Side-chain swaps in a minibinder for a Methanosarcinales phosphoesterase

How does a small protein grip a surface where greasy side chains, charged groups and exposed backbone lie side by side? This site on a phosphoesterase from Methanosarcinales has all three, spread over loops, strands and helices. Covering the nonpolar parts is generally favorable, but any polar group covered along the way needs a partner to replace the water it loses.

Target sequence: MIGILSDSHDNITALETAVDFFNDEKVELVLHAGDVVSPFMAKTLSKLDCPFKISFGNNDGDRITLQKRTSEVGGTAEDFIDIVYRKKRIGMVHGTNQAIVGALIRSDIFDIVISGHTHTPLVNRTKTLHINPGEVSGVLTGKKTVALLDQDELRAEIITL

Starting binder, 64 residues: SLYESLTPEHQPAFRRAFEPAKRSLEFGESVESAARFFIRRMDRATGGALEPEFLRRLFLRVLQ

Co-folded model of the target and the binder:
Amino acid sequence: MIGILSDSHDNITALETAVDFFNDEKVELVLHAGDVVSPFMAKTLSKLDCPFKISFGNNDGDRITLQKRTSEVGGTAEDFIDIVYRKKRIGMVHGTNQAIVGALIRSDIFDIVISGHTHTPLVNRTKTLHINPGEVSGVLTGKKTVALLDQDELRAEIITL
Amino acid sequence: SLYESLTPEHQPAFRRAFEPAKRSLEFGESVESAARFFIRRMDRATGGALEPEFLRRLFLRVLQ
């Protein structure tokens, strides 16, 4: 089980709620599709019981400090996350450029593609499972959402916090 | 062994921190990042009772 979130935009309370939810669900990995914004949010993410990875979003302005703070707590922050876990290949990008998201999906390289940026939750399956967890912040939609991914079954669920 | 040098109250914290840290290597984390994650988990669980360098050595020894 993998926890997926995005677009937390310095909403500390909402991010803490997401962290508590993922810990209660005992997820094995958390993937943050970006727009964390302040490097201080790495402290909140460090309360996860599992490892985490961040892909940089368009509003992640101090990427050097965010990378440093994330690394200090044993996480990773990069432009593009490409991992293989339990025989599934996962690609994650924030998705500021939607053409890149489309290219990753059409490539047939990834079993799962994760994006954020639009703040709109999406689970869509072609040959590739495409997940957007929506926004943790709730700023644009009024809904605070995350996703749970069963990578073995290739199933995802959008969860309203 | 270094694990056996932990008090009984710290051994459950070790198990809870070690398995996720070891699993992070499967996600492509470096050994250094996994060690930092392990140290942070242990520090949180033990209230800072154990030295970071001891914890780093403990992680690396058990990982081998």

Every verdict on binding here, like every structure, is computed rather than measured. The binder meets the target with helix 1, helix 2 and the loop between them. Each step makes one or more swaps in the baseline, the best design so far, and is compared with it.

Step 1. In helix 2, the binder's R40 rests against target V73. What does the shorter, uncharged side chain of R40T do?

Result: The swap is predicted to boost binding greatly, and it enters the baseline. T40 still touches V73, so a compact residue may cover this spot at less cost than a flexible, charged one. The binder's other arginines rearrange: R23 reaches target E28, R41 moves from target D49 to S46, and R44 loses its polar bonds to target K47 and D49.

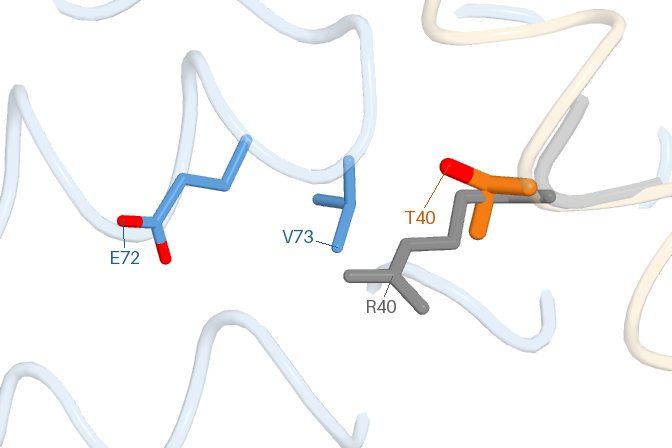
R40T beside target E72 and V73, with the old side chain in gray, the new one in orange and target residues in blue. In every panel, a dashed line is a polar contact in that particular model; some don't hold up in repeat predictions, and the text doesn't count them.

Step 2. The binder's loop residue E29 forms a salt bridge with target K53 and a hydrogen bond to target T76. How does E29F fare?

Result: E29F is predicted to boost binding and is carried forward. The ring lies against target L29, P51, F52, K53, G75 and T76. Covering this broad patch probably repays the loss of polar bonds that had to compete with water.

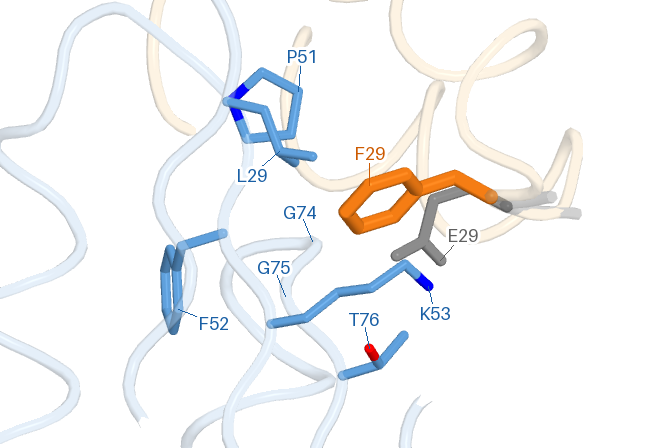
E29F among target L29, P51, F52, K53, G75 and T76.

Step 3. Binder F29 occupies that patch, while F37 in helix 2 lies on target D49, C50 and P51. What follows from F29Y+F37D?

Result: Together they are predicted to diminish binding sharply, and the baseline stands. The model finds no reliable placement for the binder. An aspartate near target D49 could be repelled, and the tyrosine hydroxyl might fit poorly, but the two effects cannot be separated.

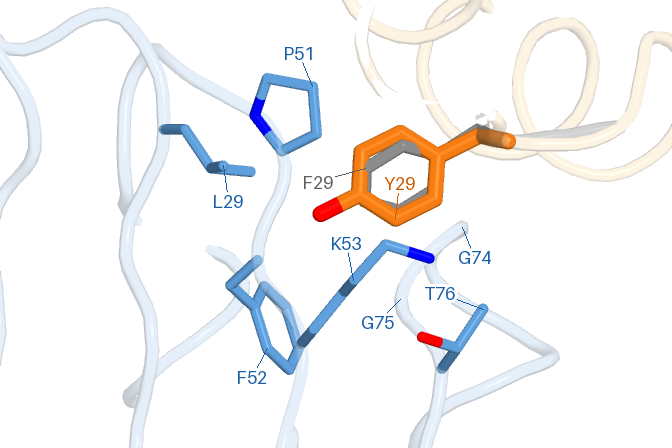
F29Y, laid onto the earlier design's pose, near target L29, P51, F52 and K53.

Step 4. What if F37V puts a small, branched hydrocarbon where the binder's ring meets target D49, C50 and P51?

Result: Predicted binding falls steeply, so F37 stays. No dependable bound structure emerges. Valine is nonpolar too, which suggests that this position needs reach and surface area that a short side chain cannot supply.

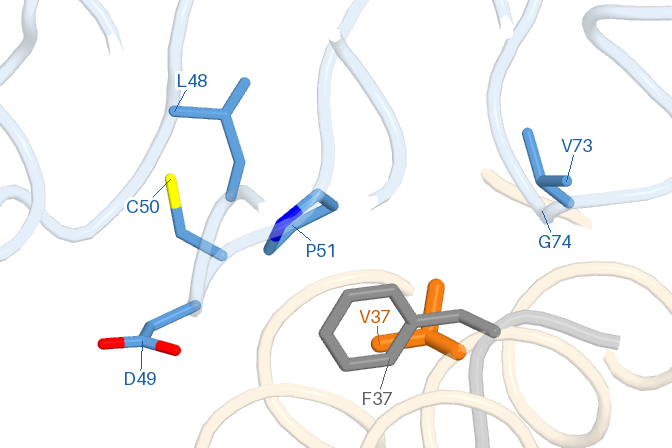
F37V with target L48, D49, C50, P51, V73 and G74.

Step 5. In the current baseline, binder R41 hydrogen-bonds to the backbone of target L48 and pairs with target D49. Its helix 2 neighbor R44 bonds to target S46 and touches K47. What comes of R41K+R44Q?

Result: The pair is predicted to boost binding, and both swaps join the baseline. K41 bonds to the backbone of target S46 and L48, while Q44 bonds to both the backbone and side chain of S46. Binder R23 also regains a contact with target E28 that lapsed in step 2. Smaller polar tips may suit this backbone better than two bulky arginines, though neither swap can be credited alone.

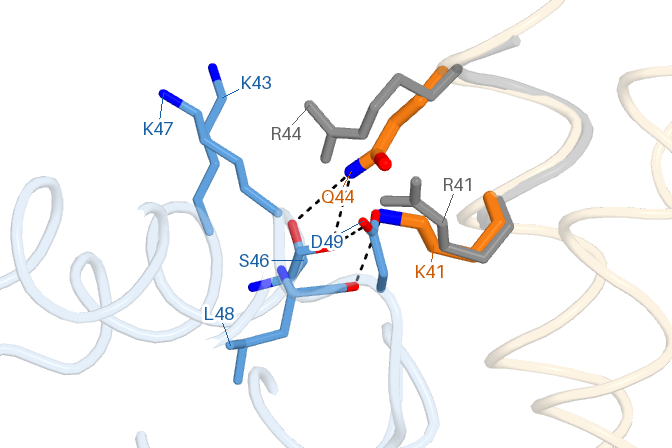
R41K+R44Q alongside target K43, S46, K47, L48 and D49.

Step 6. F27, in the binder's helix 1, sits against target E28, L29 and Y85. Does trading its ring away with F27V matter?

Result: Predicted binding is about the same, and the baseline keeps F27. V27 touches target L29, I83 and Y85, while binder E26 slips off Y85. A smaller nonpolar group seems sufficient here.

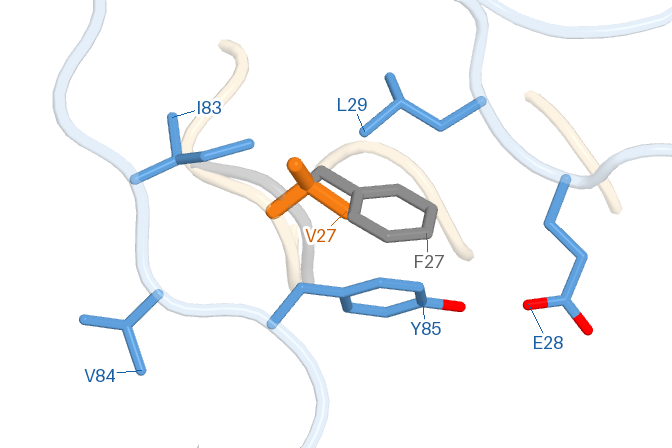
F27V near target E28, L29, I83 and Y85.

Step 7. Binder F29 covers the patch around target P51 and F52, and binder K41 bonds to the backbone of target S46 and L48. What is the effect of F29M+K41E?

Result: This combination is predicted to diminish binding severely and is set aside. The modelled complex is too uncertain to give contacts. Glutamate cannot donate hydrogen bonds to backbone carbonyls and may repel target D49, while methionine lacks a flat face. Either or both could be responsible.

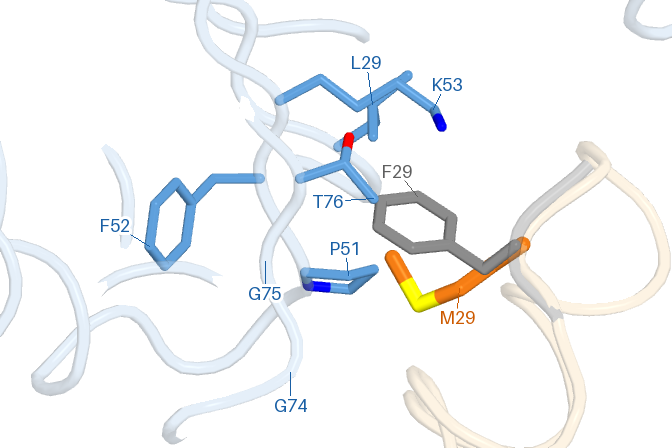
F29M, placed on the earlier design's pose, with target L29, P51, F52 and K53.

Step 8. S33 in the binder's helix 2 only grazes target G74 and T76. What does the added methyl group of S33T bring?

Result: Binding is expected to hold level, so S33 remains. T33 and binder F37 both settle against target G74, but binder R36 loses its bond to the backbone of target S71. These small changes may offset one another or simply count for little.

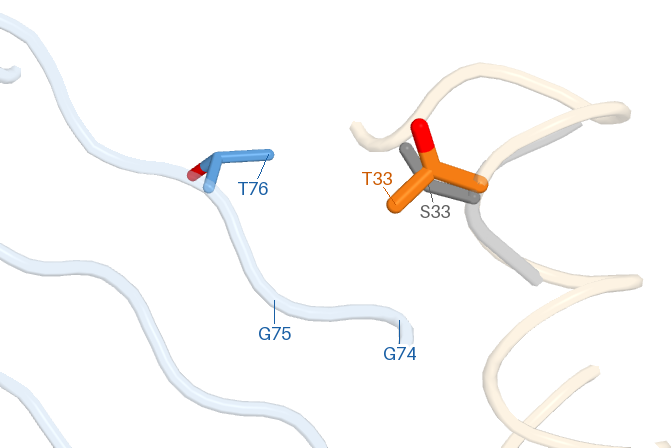
S33T beside target G74, G75 and T76.

Step 9. Binder T40 touches target V73. With its neighbors now changed, what happens when T40R restores the arginine?

Result: The reversal is predicted to diminish binding, and T40 is retained. R40 touches target S46 as well as V73, but binder K41 and Q44 each lose a hydrogen bond to S46. Along with step 1, this suggests that a long side chain here interferes with how its neighbors meet the target.

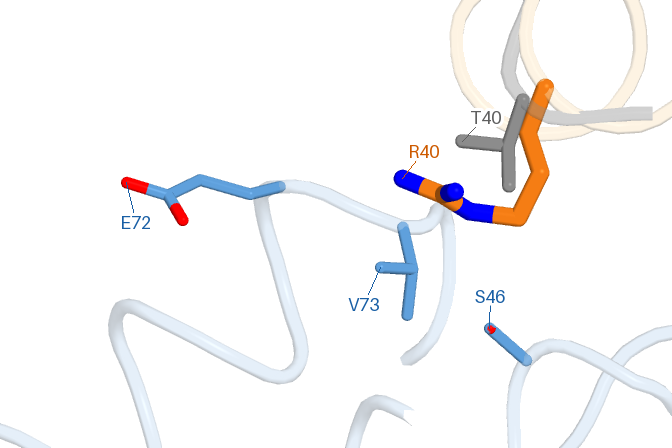
T40R with target S46, E72 and V73.

Step 10. From helix 2, binder R36 hydrogen-bonds to the backbone and side chain of target S71. How does the design respond to R36A?

Result: Little changes in predicted binding, and the baseline is unaltered. A36 merely brushes the target from S71 to G74. The arginine's bonds may be worth little more than the bonds to water they replace.

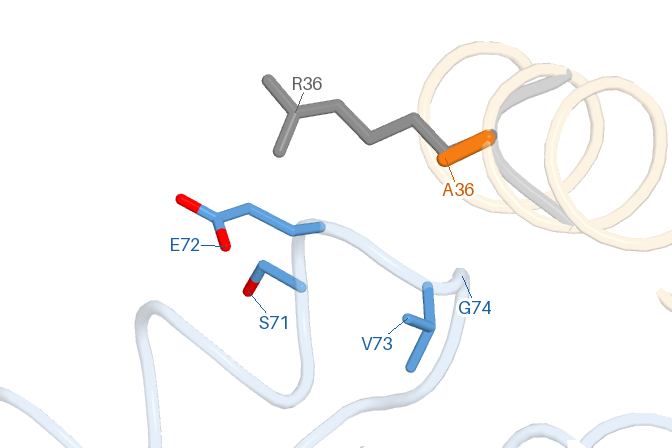
R36A next to target S71, E72, V73 and G74.

Step 11. Binder F37 lies across target D49, C50 and P51. What does F37R, long and positively charged, do there?

Result: Arginine is predicted to diminish binding and is not adopted. R37 still touches target C50 and P51, and it bonds to the target backbone at L48, D49 and C50. It has the reach that valine lacks, but those bonds probably fail to repay the cost of partly burying a charge and giving up the ring.

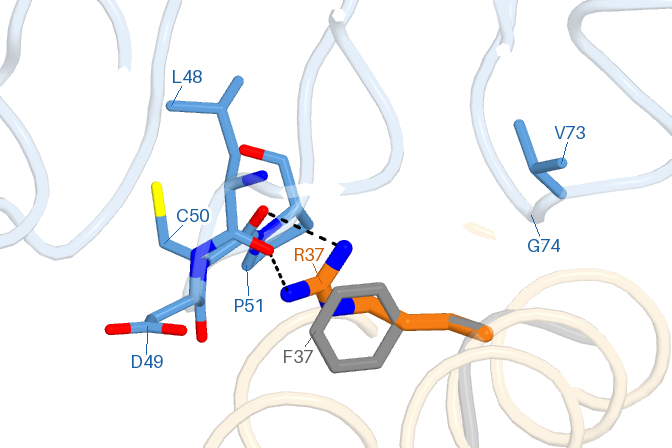
F37R facing target L48, D49, C50 and P51.

Step 12. I39, in the binder's helix 2, has no lasting contact with the target. Does I39V make a difference?

Result: The prediction is essentially unchanged, so I39 stays. V39 is also clear of the target, and the binder appears to tolerate the slightly smaller side chain.

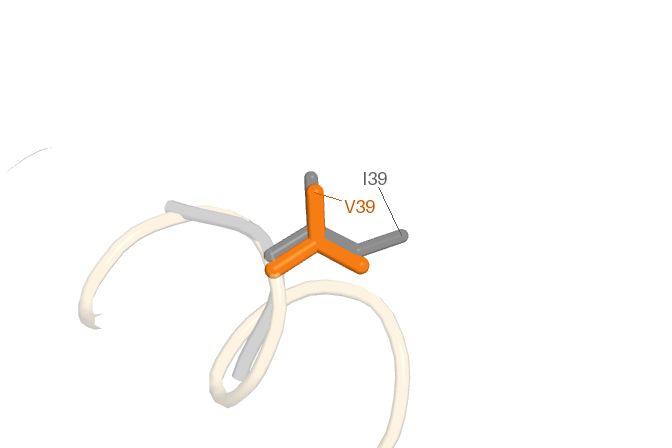
I39V, with no target residue near enough to be drawn.

Step 13. The ring of binder F27 meets target E28, L29 and Y85. What happens when F27Y gives it a hydroxyl?

Result: Modelled binding is much as before, and F27 is kept. Y27 holds the same contacts and adds a hydrogen bond to target E28. As in step 10, a bond that competes with water may bring little net gain.

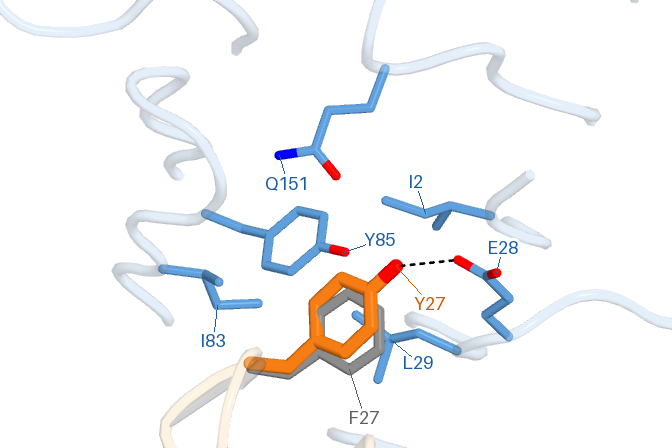
F27Y among target E28, L29, I83 and Y85.

Step 14. In helix 1, binder E26 leans on target Y85. How does E26H compare?

Result: The two are predicted to bind about equally, which leaves E26 in place. H26 also leans on Y85, so this contact does not seem to depend on a negative charge.

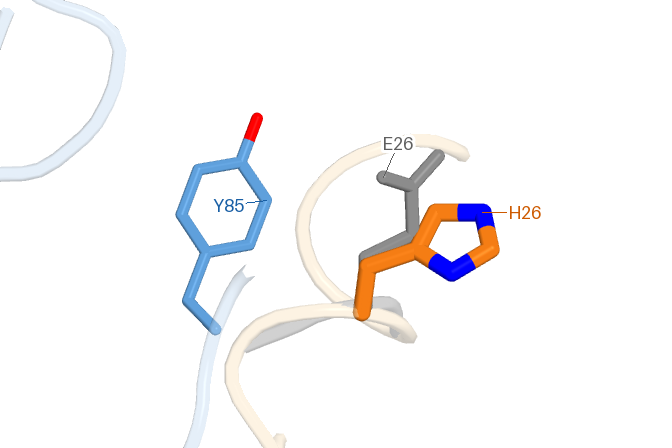
E26H beside target Y85.

Step 15. On the same helix, binder S24 touches target P51, and binder F27 touches target E28, L29 and Y85. What does S24V+F27M do?

Result: These swaps are predicted to diminish binding greatly, and neither is kept. Both positions retain their partners, and M27 also reaches target P51. Elsewhere, binder E26 leaves target Y85, binder F29 leaves target F52, and binder R36 loses its bond to the backbone of target S71. Since position 27 tolerates valine and tyrosine, crowding by V24 is a plausible cause, but neither swap is tested alone.

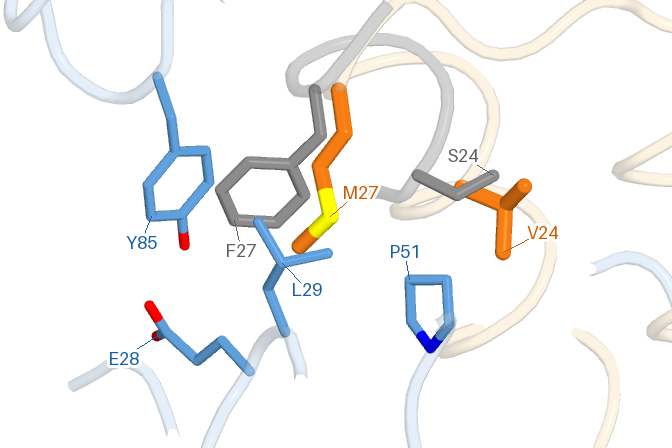
S24V+F27M near target E28, L29, P51 and Y85.

Step 16. The binder's F29 contacts target L29, P51, F52, K53, G75 and T76. How does the larger ring of F29W fare?

Result: Tryptophan is predicted to diminish binding, so F29 stays. W29 keeps the contacts with target L29, P51, F52 and K53 and bonds to the backbone of target G74, which binder F37 now touches too. However, it no longer lies on target G75 and T76, suggesting that the bigger ring matches the patch less closely.

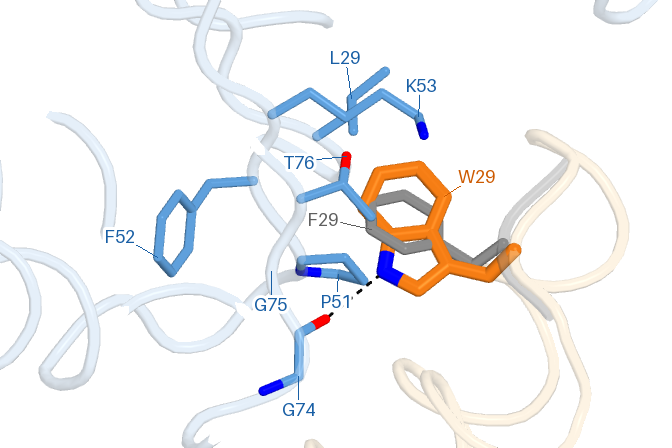
F29W with target L29, P51, F52, K53, G74, G75 and T76.

The best design overall is the baseline set in step 5. It carries E29F+T40 in place of the starting E29 and R40, together with R41K+R44Q, and is predicted to bind far better than the start, with a confidently modelled interface.

Final binder: SLYESLTPEHQPAFRRAFEPAKRSLEFGFSVESAARFFITKMDQATGGALEPEFLRRLFLRVLQ

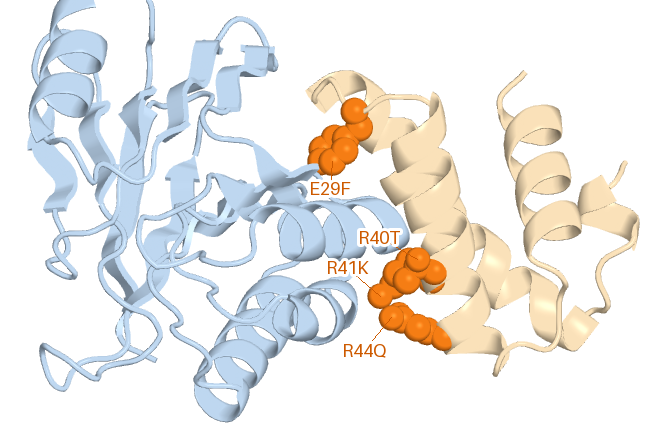
The whole final complex, with the target in pale blue, the binder in pale orange and the side chains that differ from the start as orange spheres.

What does this target want from a binder? The predictions favor phenylalanine at binder positions 29 and 37, both touching target P51. At 29 it outperforms glutamate and tryptophan, and at 37 it outperforms valine and arginine, so shape appears to matter along with greasiness. Further along helix 2, they favor a compact threonine at 40 against target V73, and the pairing of lysine at 41 with glutamine at 44, which offers hydrogen bonds to the target backbone around S46 and L48.

Binder positions 26, 27, 33, 36 and 39 tolerate the single swaps tried, and an extra hydrogen bond does not by itself improve predicted binding. The predictions argue against shrinking or charging position 37, enlarging the ring at 29 and placing arginine at 40. They also disfavor F29Y+F37D, F29M+K41E and S24V+F27M, so acidic residues facing target D49 and added bulk at binder position 24 deserve caution, although that evidence comes only from paired swaps.